# Substitutions in a minibinder against Dnd system-associated protein 4

The starting design is a 65-residue, three-helix minibinder modelled against a mostly helical surface of Dnd system-associated protein 4 from Halobacteria.

Target sequence: MSSSATVRRPYKQTEIYDQMVDEHNVFNSYVDFFVFSACVGYAKDRCETQNYKGDSEMLWMHFSNKDLYRAVAAAIAYQHHNDSEALINPELQLKTLTMYAAGGADILEAEFGDIKGNPTNAVLNYIQDWDDQEDNESRQTLLAEIMADFEEGA

Starting binder: MKKERILKKASKFILKYPLSAIMASLKKPSSEEGIKKYEKILKRTQKELDEQTKILLALIKEIEK

Computed backbone of the complex, before any changes:
């Protein structure tokens, strides 16, 4: 029996959510944009520790059927808290996500909030520019190291 | 120790490239130019992120017992 199914946390749902999900359908759901915002906040080191809550709630059960989202939540909490206990604590994971999602939403509002039309191409360009900044050799080296460590453990 | 190294490295990989994987959650663009860009980004990182996600979640499951 797991308490994770009932885990929920208030999060700061700003107007950029409506723009990206309801108005222009750039993202399929508020959960999708929430995770994207948390990833941006984490990558830019924008963790909001005071003004990260609002009237809306994010429910853990909305993550549980997407392996990537569960992995992102665990990874952010693990790196943020530097504690392996964070990897198995959904309450802490969701709380940490809400802090980074608030920071990320501020960044994304600055990037996209004033766009007059559909922001889809701007979002795609933002993601592509992000990926282009990363060194492909460093990525392949990290993957090789992970696979070697994982296979050695078998 | 070895599990801890894998956990740290897989976590770093996922957090370095999560934006491309979240592309699968975006609505596919309608323009030809948008579709090409969308598919290029997805093709680049999707398989690698899926693999690292599975590794991380498998190790987390072992911790939970």
């Amino acid at each position: 029996m797991s308490s994770s199914a009932t885990v929920r946390r208030p999060y700061k749902q700003t107007e950029i959510y409506d723009q990206m999900v309801d108005e222009h359908n750039v993202f399929n759901s508020y959960v999708d944009f929430f995770v994207f915002s948390a990833c941006v906040g984490y990558a830019k080191d924008r963790c909001e520790t005071q003004n990260y809550k609002g009237d809306s709630e994010m429910l853990w059960m909305h993550f549980s059927n997407k392996d990537l989202y569960r992995a992102v939540a665990a990874a952010i909490a693990y790196q943020h808290h530097n504690d392996s206990e964070a990897l198995i604590n959904p309450e802490l994971q969701l709380k940490t996500l809400t802090m980074y999602a608030a920071g990320g939403a501020d960044i994304l509002e600055a990037e996209f909030g004033d766009i007059k039309g559909n922001p889809t191409n701007a979002v795609l360009n933002y993601i592509q520019d992000w990926d282009d900044q990363e060194d492909n050799e460093s990525r392949q080296t990290l993957l090789a190291e992970i696979m070697a460590d994982f296979e050695e453990g078998a | 120790m070895k599990k801890e190294r894998i956990l740290k490295k897989a976590s770093k990989f996922i957090l370095k490239y999560p934006l491309s994987a979240i592309m699968a959650s975006l609505k596919k663009p309608s323009s030809e130019e948008g579709i090409k860009k969308y598919e290029k980004i997805l093709k680049r990182t999707q398989k690698e992120l899926d693999e690292q996600t599975k590794i991380l979640l498998a190790l987390i499951k072992e911790i939970e017992k």

The binder's first helix lies between two target patches, one around A75 and Y78, the other around L142 and I146. Its second helix meets the target's F36, I127 and W130, and the following loop runs alongside the target's N25–N28. Its third helix stretches from the target's N125 past A71 to I88.

All structures and outcomes here are computed, with no experimental confirmation. Each trial is compared with the reference, the best design up to that point. Substituted residues belong to the binder, and the partners they contact belong to the target.

## Trial 1: M23→L, S25→F, Y38→R

M23 rests against L124 and I127, and Y38 grazes L124. S25 contacts D32 and hydrogen-bonds to N28 and Y69. With these substitutions, predicted binding holds steady, and the starting design remains the reference.

L23 keeps only L124, and R38 stays peripheral. F25 retains a backbone bond to N28 and lies against K66 and Y69, so aromatic contact may offset the lost polar interactions.

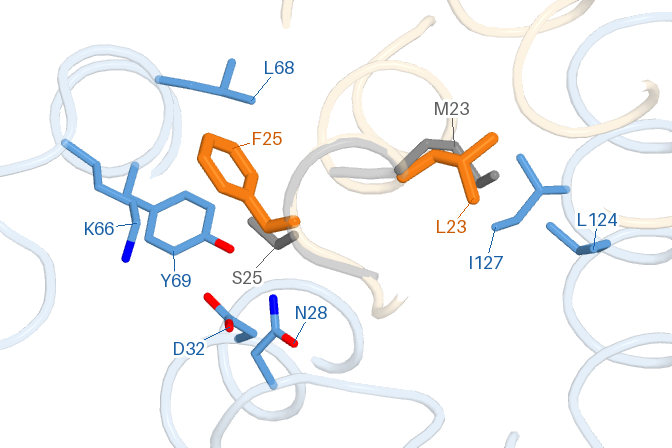
S25→F and M23→L near target N28, Y69 and L124, with old side chains gray, new ones orange and target residues blue. Here and below, any dashes link polar atoms that lie close in one sampled model; the text counts only contacts that most of the models share.

## Trial 2: L26→F, K40→R

L26 sits against the target's V26 and F27, while K40 only brushes Q128. The variant's modelled grip is no tighter or looser than before, and the reference stands.

F26 also reaches T120, V123 and L124, and R40 remains marginal. There seems to be room for a ring here, though the added contact brings no net gain.

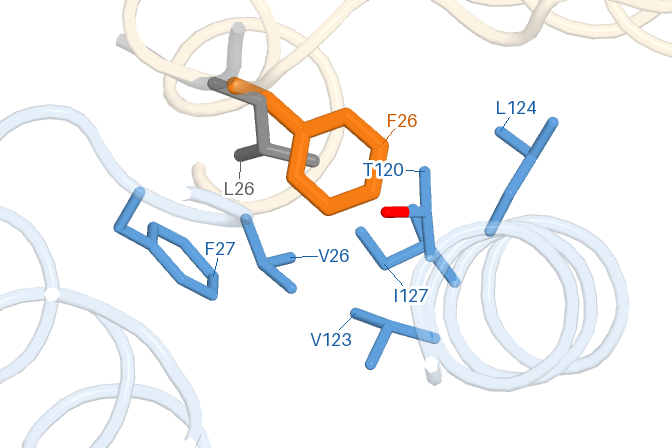
L26→F among target V26, F27, T120, V123 and L124.

## Trial 3: K16→F, R44→E, L57→F

K16 forms a salt bridge with E134. R44 hydrogen-bonds to the D131 backbone, close to the like-charged R139. L57 covers D67, R70 and A71. The model says these substitutions weaken the interface.

F57 keeps the same partners, but F16 cannot form the salt bridge, and E44 leaves D131 while hardly engaging R139. Those polar losses are plausible causes.

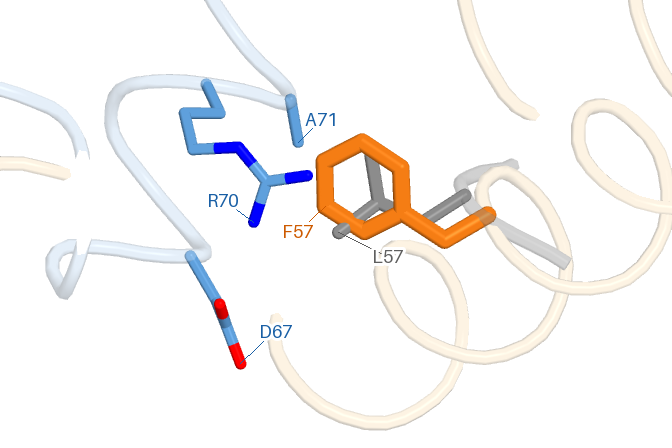
L57→F beside target D67, R70 and A71.

## Trial 4: F13→Q, I60→V

F13 lies across R139, L142 and L143, and I60 meets L87. The variant's predicted affinity comes out behind the reference.

V60 still reaches L87. Q13 bonds to the R139 backbone and contacts L142 and I146, but loses L143. A polar amide is probably a poor replacement for a ring on this leucine-rich surface.

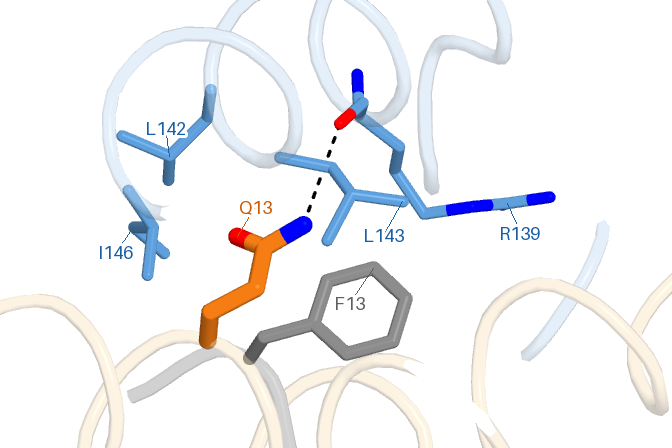
F13→Q near target R139, L142, L143 and I146.

## Trial 5: K27→R, Q52→R

K27 touches the target's N25 and pairs backbone to backbone with its V26. Q52 lies against L143 and I146. With both arginines introduced, predicted binding declines sharply.

The binder cannot be placed reliably, so there are no new contacts to interpret. A charge at position 52 might sit badly among hydrophobic partners, but that is conjecture.

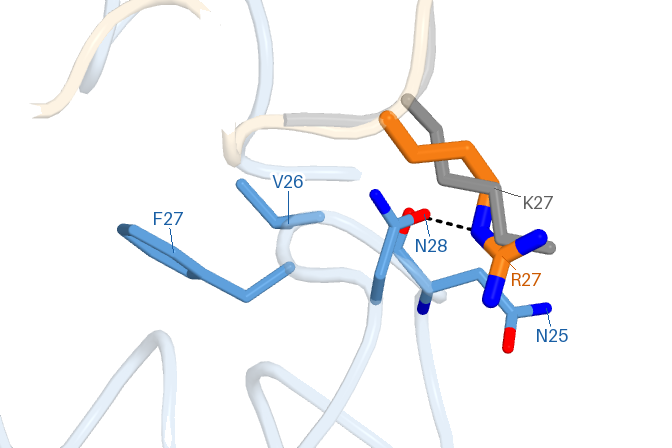
K27→R with target N25, V26, F27 and N28.

## Trial 6: L19→I, M23→V, R44→E

L19 nestles among F36, V40, I127 and W130. M23 spans L124 and I127, and R44 holds D131. This variant's computed grip is looser than before.

I19 loses V40, V23 loses L124, and E44 again gives up D131. Side chains branched near the backbone may lack the reach needed here, although the charge reversal could equally be responsible.

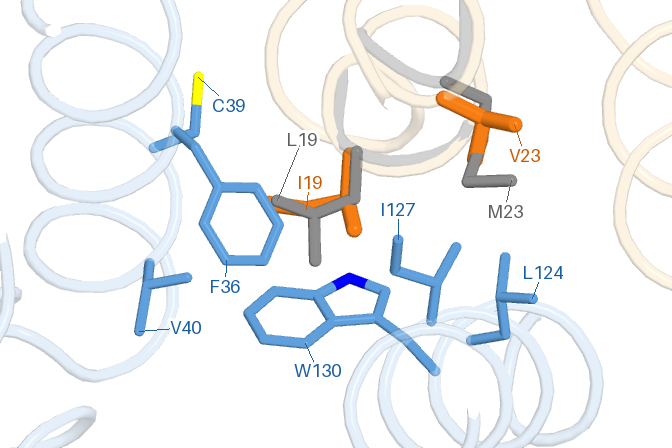
L19→I and M23→V near target F36, V40, L124, I127 and W130.

## Trial 7: A10→R, F13→M, K16→R

A10 scarcely reaches I146, F13 covers R139, L142 and L143, and K16 pairs with E134. The model predicts a weaker interface for this combination.

R16 preserves the salt bridge, R10 contacts I146, and M13 trades R139 for I146. Losing the ring, or bringing a charge against I146, may account for the decline.

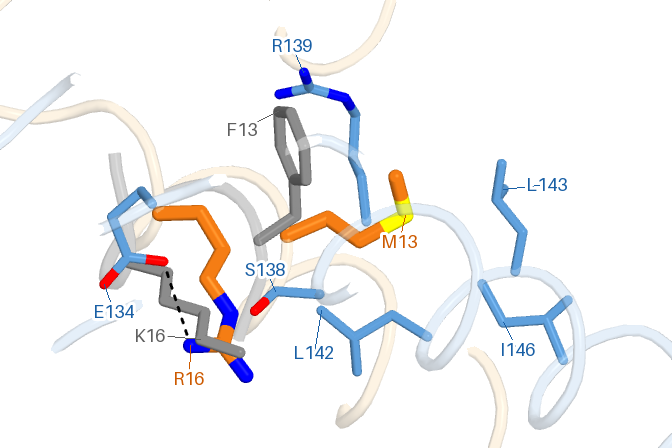
K16→R and F13→M near target E134, R139, L142 and I146.

## Trial 8: R5→Y, L7→V, I60→L

R5 makes a salt bridge with D149, L7 contacts Y78 and L87, and I60 also meets L87. Predicted affinity falls behind that of the reference.

L60 keeps its partner, but Y5 only skims D149 and the shorter V7 loses Y78. The missing charge pair and reduced hydrophobic contact are both likely costs.

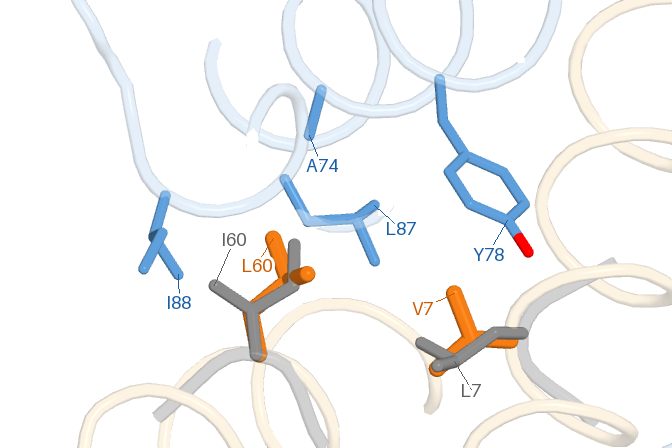
I60→L and L7→V near target Y78 and L87.

## Trial 9: A10→G, S25→E, P29→S

A10 is just within reach of I146, as P29 is of T120 and L124. S25 engages N28, D32 and Y69. Once these substitutions are made, modelled binding declines.

G10 and S29 make little contact. E25 only brushes K66, and the neighboring binder K27 loses its backbone pairing with target V26. Repulsion from D32 may displace the glutamate, while glycine could destabilize the first helix.

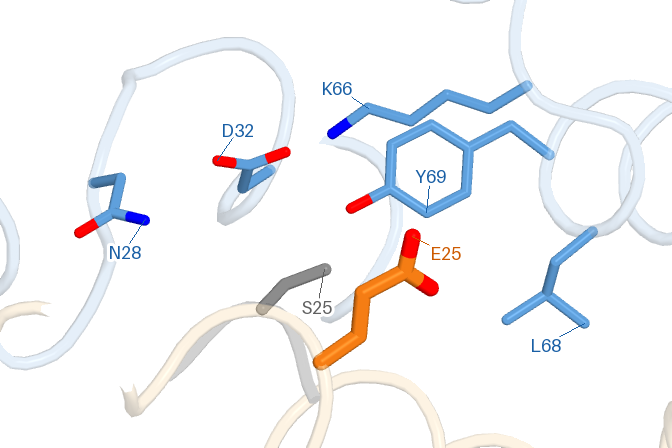
S25→E near target N28, D32, K66 and Y69.

## Trial 10: I14→A, L19→M, K37→L

I14 rests on V72, and L19 sits among F36, V40, I127 and W130. K37 hydrogen-bonds to N125 and contacts Q128. The variant's grip is predicted to loosen.

A14 loses V72, M19 shifts to I127 and D131, and L37 exchanges its polar partners for L124. Each gives something up, so the cause cannot be narrowed to one position.

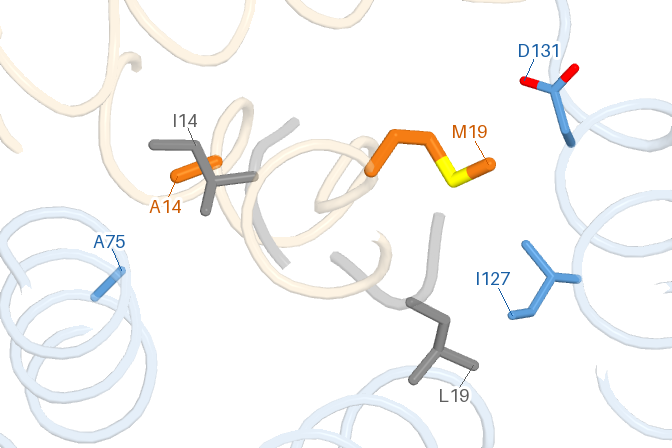
L19→M and I14→A near target A75, I127 and D131, with the old binder laid onto the new pose.

## Trial 11: K8→E, R44→E, L57→F

K8 lies along Y78, R44 engages D131, and L57 covers D67, R70 and A71. In the model, these substitutions weaken the interface.

E8 swaps Y78 for a hydrogen bond to Q79, E44 makes a backbone hydrogen bond with R139, and F57 keeps its partners. R44→E has now accompanied repeated declines, suggesting that D131 is worth keeping, though that substitution never appears alone.

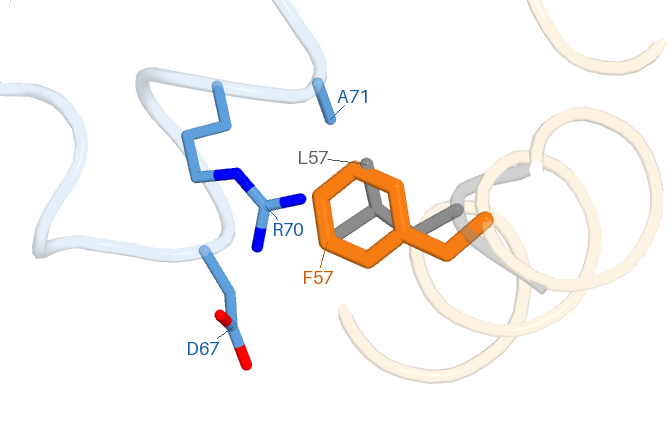
L57→F against target D67, R70 and A71.

## Trial 12: L7→I, A10→V

L7 contacts Y78 and L87, while A10 falls just short of close contact with I146. The variant's predicted affinity comes out ahead, and it becomes the reference, carrying both substitutions forward.

I7 retains both partners, unlike the earlier valine. V10 now sits against I146, plausibly filling a small gap without the length or charge of arginine. That is the more visible change, but the gain belongs to the pair.

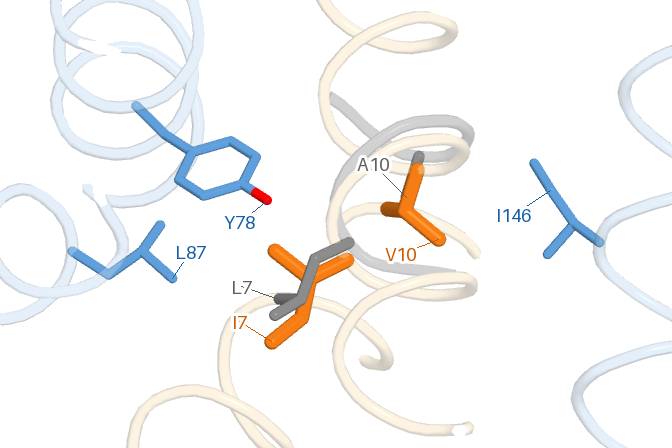
L7→I and A10→V with target Y78, L87 and I146.

## Trial 13: L19→I, T53→V, L57→F

In the new reference, L19 touches W130 and D131, and T53 meets D67, L68 and A71. L57 still covers D67, R70 and A71. When all three are replaced, predicted binding declines.

I19 trades W130 for I127, V53 loses L68, and F57 keeps its partners. Leucine's shape may suit position 19 best, since isoleucine and methionine both appear only in weaker designs.

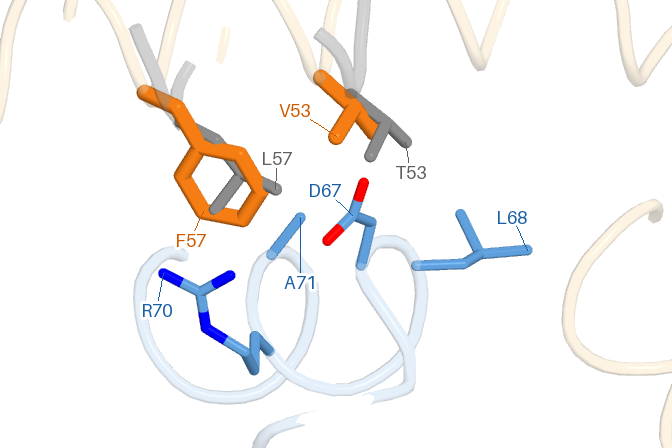
L57→F and T53→V near target D67, L68, R70 and A71.

## Trial 14: P18→T, L57→F

P18 starts the second helix against W130, and L57 lies over D67, R70 and A71. The modelled grip of this variant is looser than the reference's.

F57 keeps those contacts, while T18 leaves W130 for C39, L68 and V72. The binder's Y17 also loses its bond to the R139 backbone. Proline's rigidity may help position this turn.

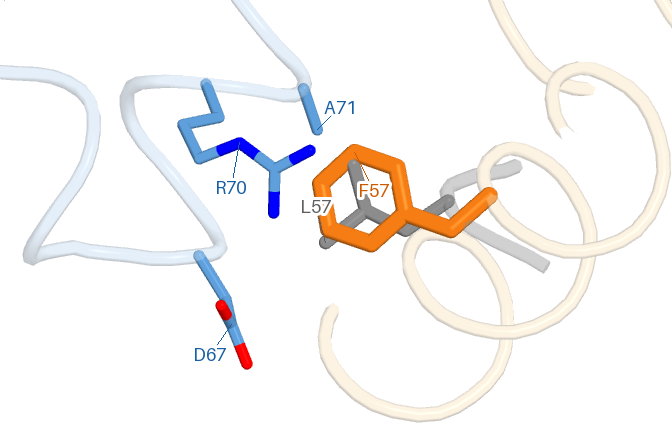
L57→F alongside target D67, R70 and A71.

## Trial 15: L15→I, L57→F, I63→V

L15 touches Y42, A75, I76 and Q79. L57 covers D67, R70 and A71, and I63 meets I88. The model says this set strengthens the interface, and all three substitutions pass into the new reference.

F57 and V63 keep their partners. I15 retains only Y42 and I76, but the binder's I14 gains A71 and A75, and its S11 hydrogen-bonds to Q79. The first helix may be seated better, although that bond also appears in weaker designs. F57 is evidently compatible with a gain, so its earlier companions may explain those declines.

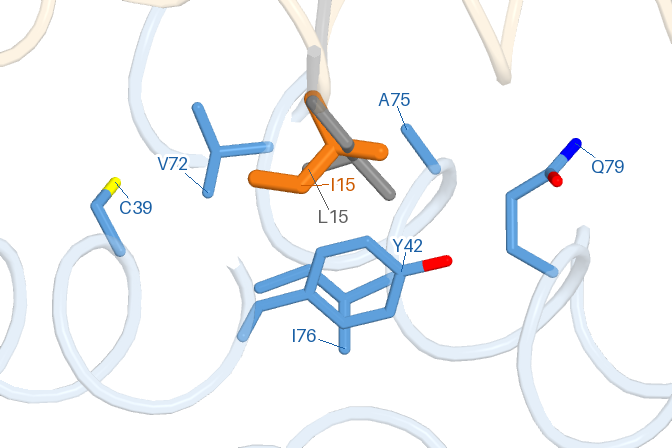
L15→I near target Y42, A75, I76 and Q79.

## Trial 16: I22→S, E62→K

I22 is surrounded by F36, C39, I127 and W130, whereas E62 has no consistent target partner. Predicted affinity comes out far behind the reference.

S22 retains only F36, and K62 remains unengaged. The likeliest cause is a small polar side chain leaving a hydrophobic pocket underfilled, though an indirect effect of K62 cannot be excluded.

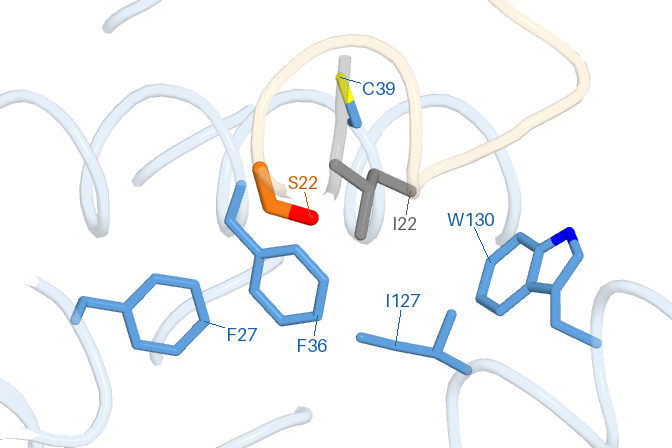
I22→S among target F36, C39, I127 and W130.

## Trial 17: K8→E, P18→T

K8 lies along Y78 and makes a backbone hydrogen bond with Q79, while P18 rests on W130. With these substitutions, computed binding declines and the reference is retained.

E8 keeps the bond but loses Y78. T18 again exchanges W130 for C39, L68 and V72. The repetition supports a role for proline, but does not separate it from the effect of E8.

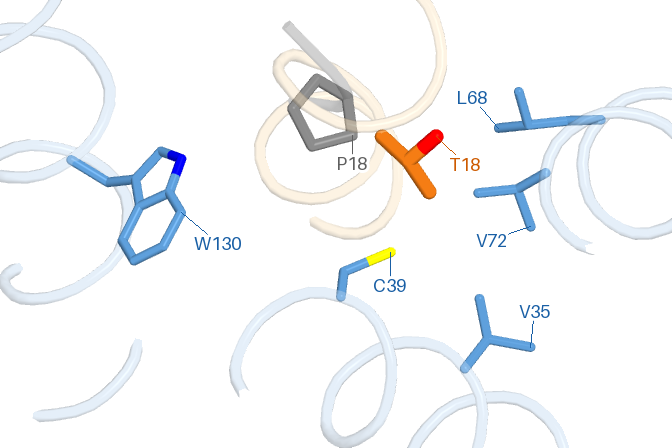
P18→T near target C39, L68, V72 and W130.

## The resulting design

The best design comes from trial 15 and carries L7→I, A10→V, L15→I, L57→F and I63→V. It is predicted to bind far better than the start, with a confidently modelled interface.

Final binder: MKKERIIKKVSKFIIKYPLSAIMASLKKPSSEEGIKKYEKILKRTQKELDEQTKILFALIKEVEK

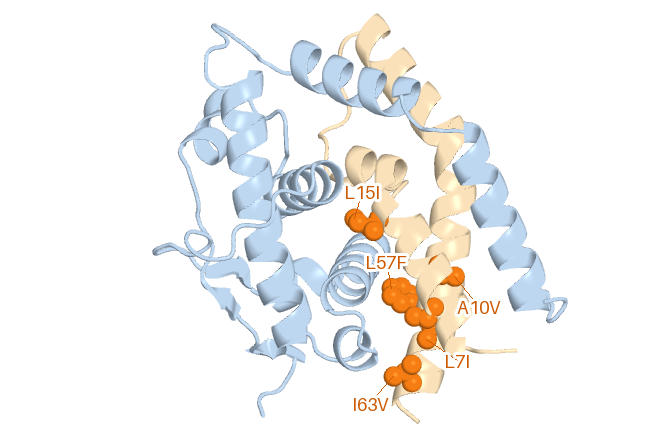
The final complex, with the target pale blue, the binder pale orange and side chains that differ from the start as orange spheres.

## What this target wants from a binder

Because substitutions came in groups, individual preferences remain inferences. The predictions favor a well-fitted hydrophobic center, with binder I22 filling the pocket of target F36, C39, I127 and W130, and binder P18 and L19 beside that tryptophan.

On the first helix, they favor branched hydrophobic residues: I7 against target Y78 and L87, V10 against I146, I14 against V72 and I15 against Y42 and I76. Binder F13 supplies an aromatic face for target L142 and L143. On the third helix, F57 and V63 are accommodated at target A71 and I88, and the loop tolerates leucine or phenylalanine at binder position 26.

Around the edge, the predictions favor keeping binder R5 with target D149, K8 along Y78, K37 with N125 and R44 with D131. They argue against shrinking the central hydrophobic residues, making binder positions 13 or 22 polar, placing glutamate at 8, 25 or 44, and introducing arginines at 27 and 52 together.